# Designing a nanobody against a Flavonifractor sporulation protein homolog

A loop methionine is the most distinctive residue of this site on the stage 0 sporulation protein A homolog from Flavonifractor plautii. The starting nanobody surrounds its flexible, hydrophobic side chain with residues from the framework and all three CDR loops.

Target sequence: MKRSILVVDQSLDYCRWVTHALNGPMTEVLSALSTDEAIKFYTKYRFCLVIIDGVLAEQNKTRLLKILRETRVVPILALLPSVTSEKRTLFLRGGATAVLEKSCLVSELVAQTESLINLYLALNPEDGQFYTLAYGMDFIIDYMRHQLILDGEPIDMPRKEFEVLYDLARHPNQVLSAEQLYAHVWPDESCFNADASIKNHIMKIRKKLARYGKDCIRNVWGVGYSFSYPG

Starting nanobody: QVQLVEYGGGSVQAGGYLRLSCVASGSISGIFIMGWYRQAPGKERELVASILNNGITHYADSVKGRFTISRDNAKNTVYLQMNSLKPEDTAVYYCAALQNLPRLTYYWGQGTQVTVSS

Folding the sequences together gives this model.
Amino acid sequence: MKRSILVVDQSLDYCRWVTHALNGPMTEVLSALSTDEAIKFYTKYRFCLVIIDGVLAEQNKTRLLKILRETRVVPILALLPSVTSEKRTLFLRGGATAVLEKSCLVSELVAQTESLINLYLALNPEDGQFYTLAYGMDFIIDYMRHQLILDGEPIDMPRKEFEVLYDLARHPNQVLSAEQLYAHVWPDESCFNADASIKNHIMKIRKKLARYGKDCIRNVWGVGYSFSYPG
Amino acid sequence: QVQLVEYGGGSVQAGGYLRLSCVASGSISGIFIMGWYRQAPGKERELVASILNNGITHYADSVKGRFTISRDNAKNTVYLQMNSLKPEDTAVYYCAALQNLPRLTYYWGQGTQVTVSS
Repeated sequence: MKRSILVVDQSLDYCRWVTHALNGPMTEVLSALSTDEAIKFYTKYRFCLVIIDGVLAEQNKTRLLKILRETRVVPILALLPSVTSEKRTLFLRGGATAVLEKSCLVSELVAQTESLINLYLALNPEDGQFYTLAYGMDFIIDYMRHQLILDGEPIDMPRKEFEVLYDLARHPNQVLSAEQLYAHVWPDESCFNADASIKNHIMKIRKKLARYGKDCIRNVWGVGYSFSYPG
Repeated sequence: QVQLVEYGGGSVQAGGYLRLSCVASGSISGIFIMGWYRQAPGKERELVASILNNGITHYADSVKGRFTISRDNAKNTVYLQMNSLKPEDTAVYYCAALQNLPRLTYYWGQGTQVTVSS
């Protein structure tokens, strides 16, 4: 099961922009183009975050936010064309967890989203447990928190290196080609030189693992890469 | 803080069986994996088995097929069923837990002796 995000906005183009910003191997975005569709999806599917157009949510004095809040405890990010003190206060009191401008940078949207999802998972650990890979208690990959733990130490790793490692580790003893790894980790990008890109990421991952004596990624010449952790 | 208390150690003849349990108490929110380690005299501590909250297990090669780890989430208890015991299984067995709330922390039990005589 993937981390599921509900995006509620009447603009299909904006929903696509959010989807491209947030989509990933273990993250899916579902778009609702109306309040009625949002309620239908919210009652039918389990989400770890709702991102909602503030103009749409403002209808009936933020009644949609109250309905969502009363149904389940899920973080709600409201996106507004402009954020004033009065608007921020209105939305926070109406049930939004955070407020951000629609004109924000992709990096700001991603950071806010991950912060809210991490809070949700801290409060609902059962929802995150399918994404944790544990090889004993000394090699742990927590995808929901983007955290690699080696011998009890959290390891600092760039997001794309972490995602390549996770994709390999979730398919243990299976050979994944550079094209498969690239497509899984960069789903919105065309693959013009996946071999070179993946080789570089694998090299950096191996260097970090080697500091802890972990040798768990094999090259399969002419085919790709495989993960194996000895027990 | 989290406290781990082991039960069920003791002496048994080779080919016998024992069942260990470990009860977690205190601020147990955020524990996502529990397991067993063992340490024989003069040897390094080694993983025996671990179990995630979702029931996914991992075993050391030396115990696969003989030992079974399980958990009862309602009682915050993890079990190690040890069958077909051998003298080389003689060790102090330690319960361990890993908590990731508010931050990553290992916890260890006091240990319980398991002795397997020939």

All structures and outcomes here come from prediction, not from measurement. Numbering is sequential along each chain, and every residue above position 120 is the target's. Each trial mutates the baseline, meaning the best design so far.

At the start, binder I33, Y37, S50, A96 and Y106 enclose that methionine, M137, while CDR2 lies along target A134, Y135 and G136.

## The methionine loop and its surroundings

Trial 1 makes L98->I and L101->M in CDR3 and is predicted to be tolerated, leaving the baseline as it is. L98 only grazes target M137 and I140, whereas isoleucine settles against M137. M101 loses the leucine's faint contact with target A122.

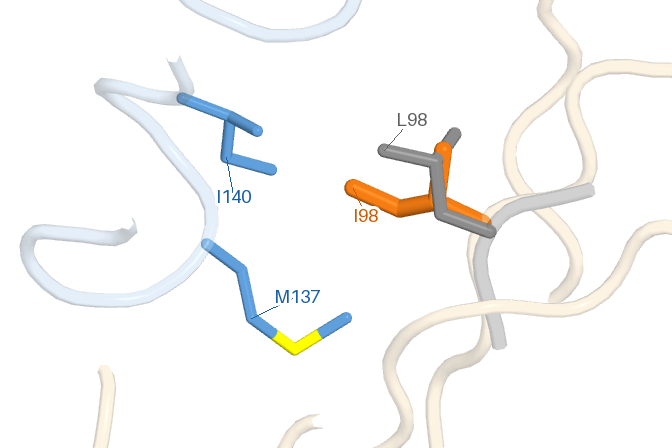
L98->I beside target M137 and I140, with the old side chain gray, the new one orange and target residues blue. Only one of the repeated predictions is pictured each time, with dashes for its possible hydrogen bonds; only those that persist from model to model count as bonds in the text.

Trial 2 combines F32->M, S50->H and Y106->H, one in each CDR, and is computed to be strongly unfavorable. In the baseline, F32 rests on target I140, S50 and Y106 flank M137, and Y106 hydrogen bonds to the M137 backbone. The variant cannot be placed reliably. Histidines may suit the methionine poorly, but no mutation can be blamed individually.

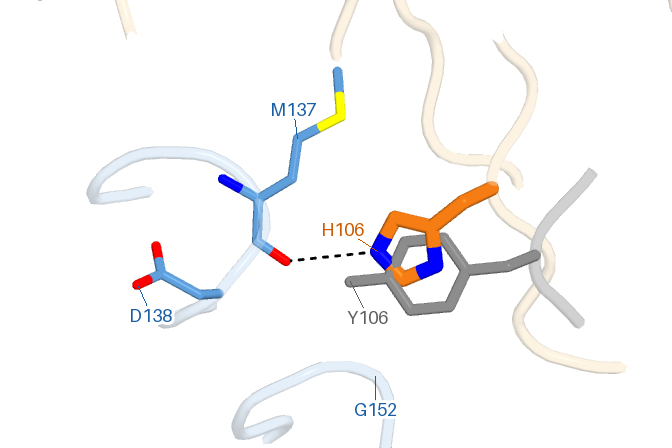
Y106->H with target M137, D138 and G152.

In trial 3, N53->D in CDR2 with N100->V in CDR3 is expected to reduce affinity. N53 lies at the edge of target Q129, and N100 hydrogen bonds to Q147. A valine side chain cannot make that bond, though without a dependable model the cause stays open.

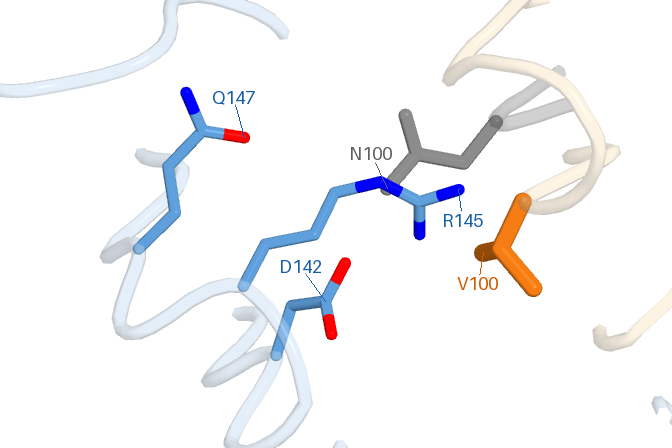
N100->V with target D142, R145 and Q147.

## CDR3, from target R145 to M137

Trial 4, L101->R, is computed to be favorable and becomes the baseline. A leucine skimming target A122 gives way to a positive charge near target R145, which hardly explains a gain. Elsewhere, the binder's F32 and N53 backbones gain hydrogen bonds to Q129 and Y37 bonds to D138, while N100 releases Q147. The benefit may therefore be indirect.

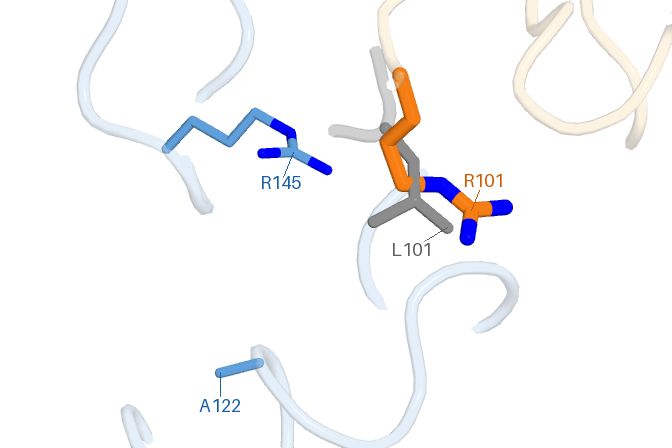
L101->R with target A122 and R145.

Trial 5 tests N100->Y and is predicted to be neutral, so it is not kept. The asparagine only brushes target R145, while tyrosine lies against L121, G128 and Q129 and hydrogen bonds to D142 and R145. The pose shifts, however: binder F32 and I33 leave I140, and F32 trades its backbone bond to Q129 for contact with Q129 and T132. Gains and losses may cancel.

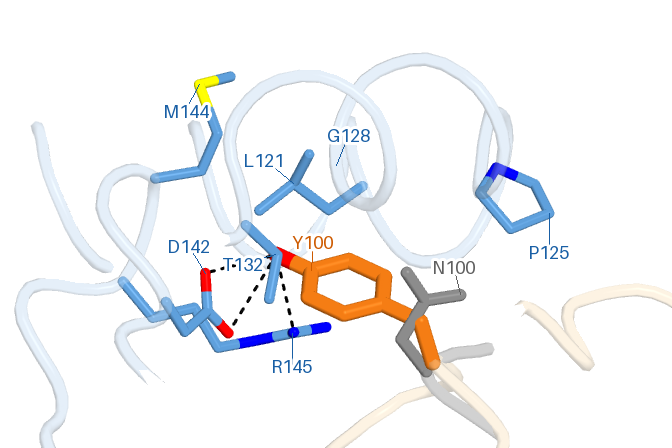
N100->Y near target L121, G128, D142 and R145, with the old binder overlaid on the new pose.

With Y106->D, trial 6 is expected to enhance affinity, and the aspartate is carried forward. The tyrosine touches target M137, D151 and G152 and bonds to the M137 backbone, whereas aspartate scarcely reaches M137. Binder I33 also moves from M137 to G136. These changes, mostly losses, do not account for the improvement.

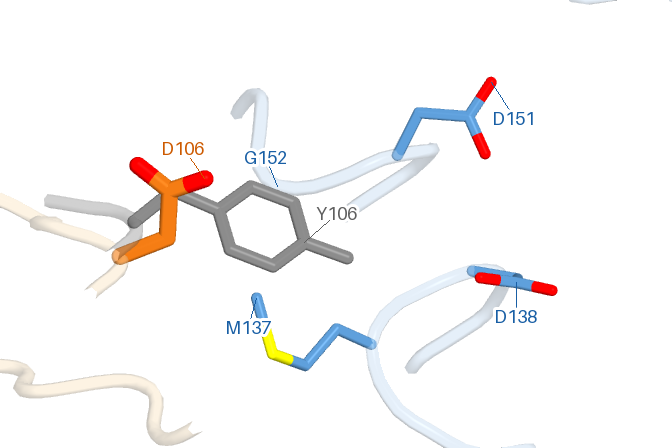
Y106->D with target M137, D138, D151 and G152.

Trial 7 brings together H58->L, N100->Y and P102->F and is predicted to be advantageous, so all three join the baseline. In CDR2, L58 keeps the histidine's contact with target Y135. Y100 replaces a marginal contact with R145 by covering P125, G128 and Q129 and hydrogen bonding to D142 and R145. P102 has no lasting partner, but F102 rests on A122 and bonds to R145 through its backbone.

The pose shifts again, moving binder F32 from I140 to Q129 and T132, while the G30 backbone takes over its bond to Q129. Since N100->Y alone is neutral in trial 5, the gain may depend on its companions or on the changed baseline.

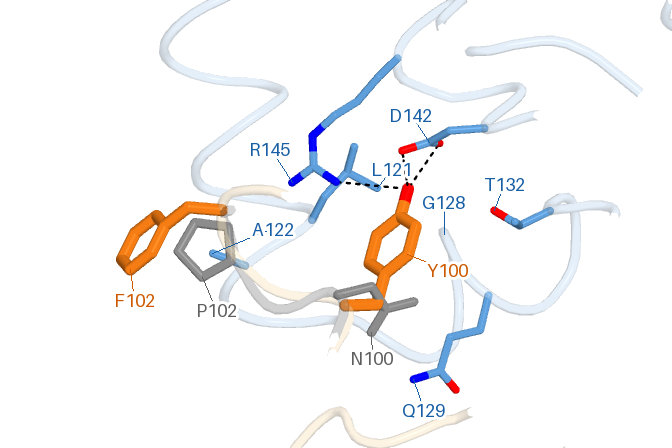
N100->Y and P102->F near target A122, Q129, D142 and R145, with the old binder overlaid on the new pose.

Y100->R, in trial 8, is predicted to be severely damaging. Arginine gives up the tyrosine's bonds to target D142 and R145 and its contacts with P125, G128 and Q129. It bonds to Q147 instead and lies against R145, a like charge. The binder shifts, losing the G30 bond to Q129 and the F32 contacts with T132 and A134. Lost ring packing and charge repulsion probably both contribute, suggesting that this baseline relies on the tyrosine.

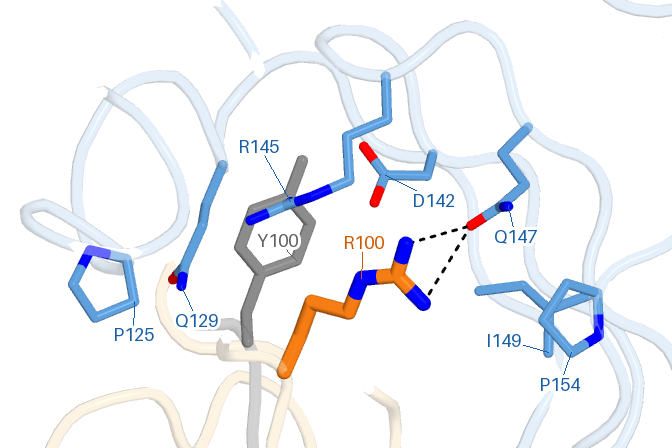
Y100->R with target P125, Q129, D142, R145 and Q147.

## CDR1 and CDR3, from target P125 to M137

Trial 9 pairs F32->W with R101->I and is computed to be highly unfavorable. F32 fits against target Q129, T132 and A134, and the R101 backbone bonds to R145. No trustworthy binding mode emerges for the variant. Tryptophan might be too large, or branched isoleucine might disturb CDR3, but the two effects cannot be separated.

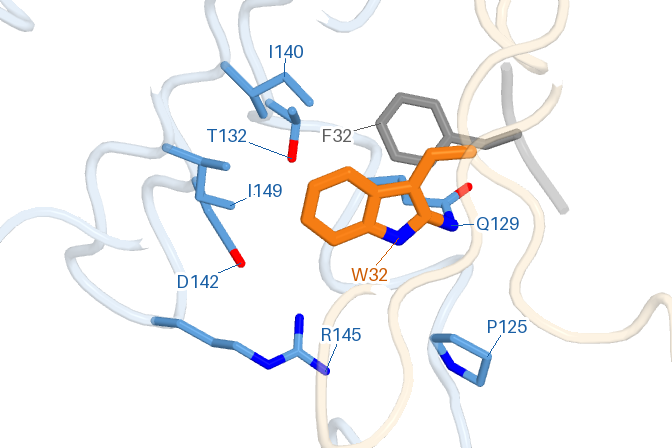
F32->W with target P125, Q129, T132 and I140.

Trial 10 applies S29->F and D106->Y, which together are expected to enhance affinity and become the baseline. S29 makes no consistent contact, while F29 reaches target P125, and aromatic rings often stack well on proline. Where D106 now touches only M137, the restored tyrosine adds G152 and the bond to the M137 backbone. Binder I33 returns to M137, while L98 leaves it and Y37 loses a bond to its backbone. Given trial 6, the tyrosine cannot simply take the credit: F29 may supply the gain, or the shifted pose may change what position 106 prefers.

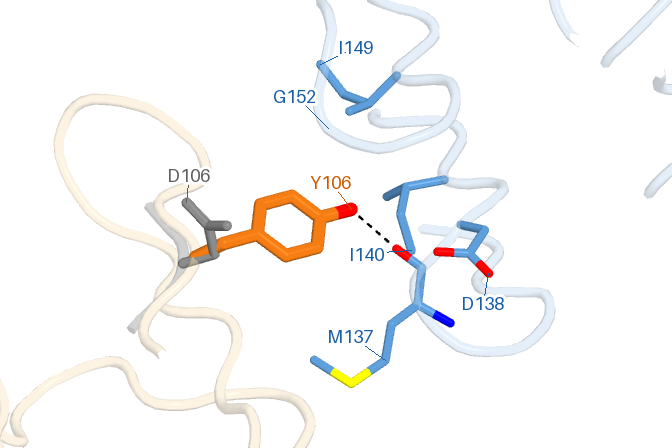
D106->Y with target M137, D138, I140, I149 and G152.

For F32->S with I33->L, trial 11 is expected to reduce affinity sharply. In the baseline, F32 spans target Q129, T132 and A134, and I33 presses on M137. The variant's placement is uncertain. Serine removes the ring and leucine moves a branch point beside the methionine, and either could loosen the fit.

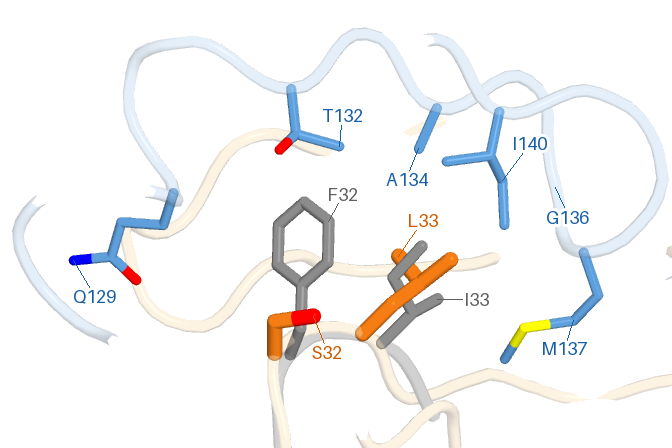
I33->L and F32->S with target Q129, T132, A134 and M137.

## The M137 pocket and its rim

Trial 12, S50->P with L104->G, is predicted to be very damaging. S50 sits against target G136 and M137, and L104 covers I140, but the variant yields no reliable complex. Proline removes a backbone hydrogen bond donor, while glycine removes a hydrophobic side chain and adds flexibility, so both are plausible causes.

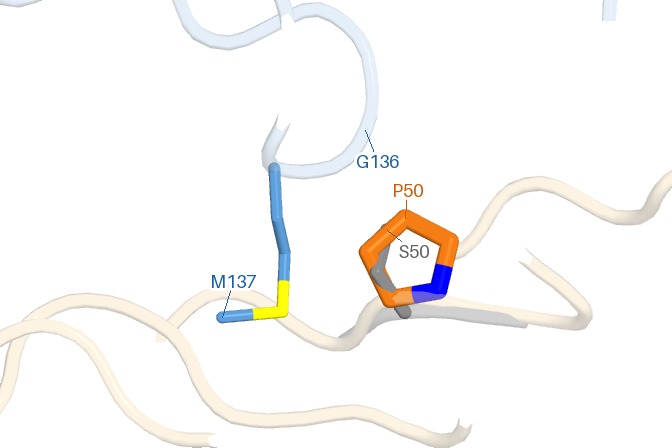
S50->P near target G136 and M137, with the variant overlaid on the earlier pose.

In trial 13, Y106->W is computed to be neutral, and tyrosine stays. Tryptophan preserves the contacts with target M137 and G152 and the bond to the M137 backbone, and it also reaches I140 and I149. Binder L47 loses G136 and L58 loses G231, which may offset the larger ring's reach.

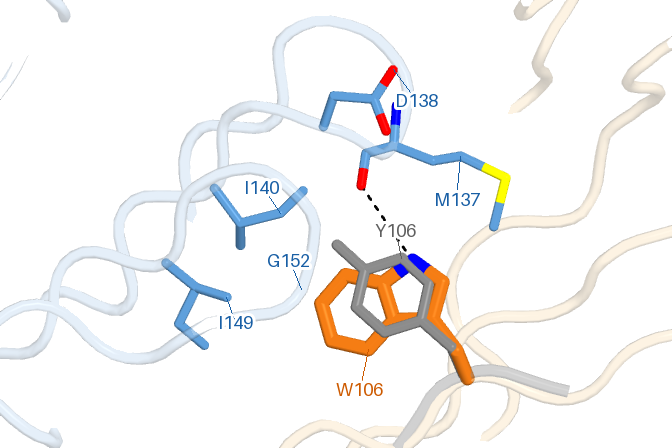
Y106->W with target M137, I140, I149 and G152.

Trial 14 introduces I33->K, Y59->D and R103->D and is computed to be strongly unfavorable. I33 contacts target M137, whereas Y59 only skims G231 and R103 only skims R145. A charge beside the hydrophobic methionine is a natural suspect, but three simultaneous mutations and no credible model leave that unproven.

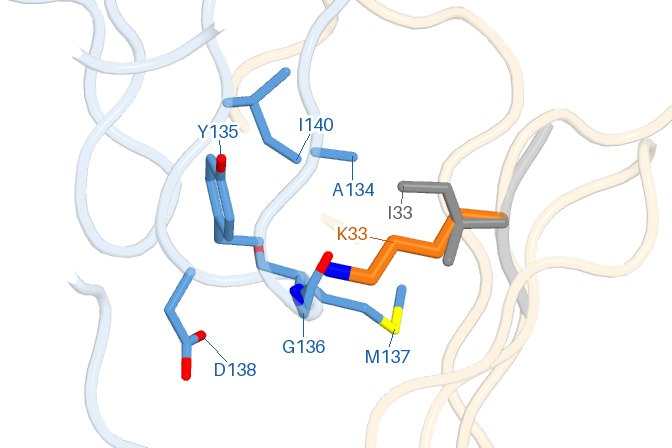
I33->K near target A134, G136, M137 and I140, with the variant overlaid on the earlier pose.

## The flanks at target A134 and R145

L52->K is predicted to be tolerated in trial 15, without replacing the baseline. Both side chains lie on target A134, and lysine adds a hydrogen bond to its backbone. Lysine's hydrocarbon stem probably stands in for leucine, with the new bond bringing no evident benefit.

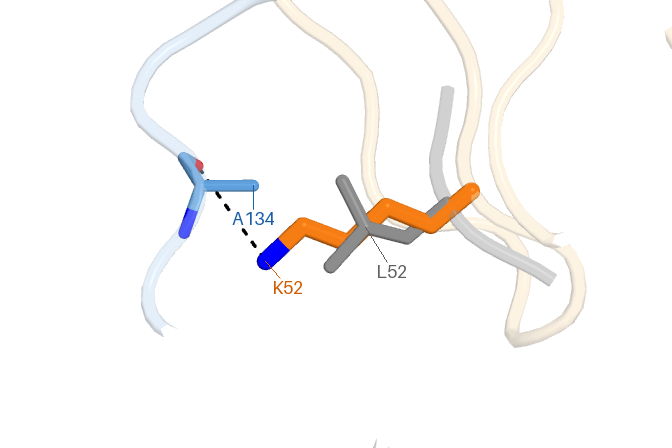
L52->K with target A134.

Trial 16 makes R103->K and is expected to leave affinity about the same, so arginine stays. Either residue makes only glancing contact with target R145, and binder L47 gains a contact with M137. Little change is consistent with keeping the same charge at a peripheral position.

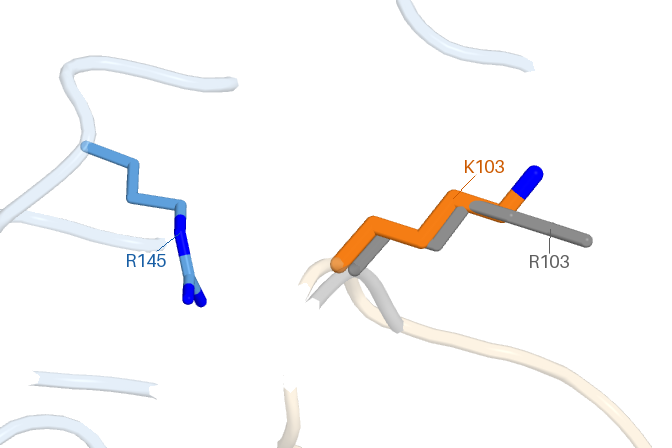
R103->K with target R145.

## The interface as a whole

The best design is the one from trial 10. It carries S29->F, H58->L, N100->Y, L101->R and P102->F, with position 106 back at tyrosine. It is computed to be far more favorable than the start, and its interface is predicted with confidence.

Final nanobody: QVQLVEYGGGSVQAGGYLRLSCVASGSIFGIFIMGWYRQAPGKERELVASILNNGITLYADSVKGRFTISRDNAKNTVYLQMNSLKPEDTAVYYCAALQYRFRLTYYWGQGTQVTVSS

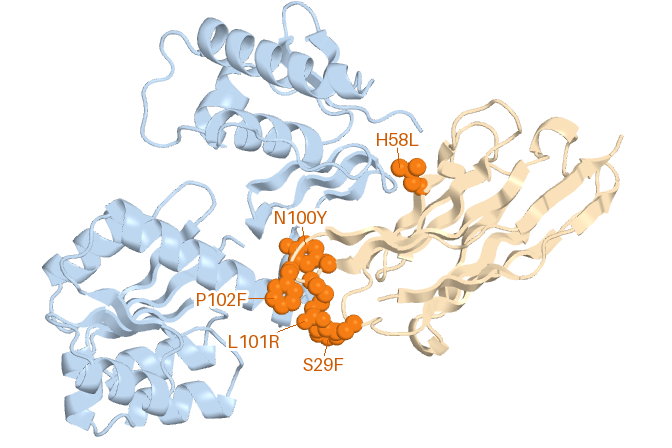
The final complex, with the target pale blue, the binder pale orange and side chains that differ from the start as orange spheres.

The predictions favor an uncharged, largely hydrophobic pocket for target M137, built from binder I33, Y37, Y106 and the small S50 and A96. They also favor tyrosine at 100, bonding to target D142 and R145, in the company of R101 and F102. In the modelled complex, aromatic F29 and F32 cover target P125, Q129, T132 and A134, while leucines at 58, 98 and 104 meet Y135 and I140.

Positions 52, 103 and 106 appear to allow some choice, and extra contacts alone do not ensure a predicted gain. The clearest thing to avoid is arginine at 100. The predictions also argue for leaving F32, I33, S50 and L104 alone, although that evidence comes only from combined mutations.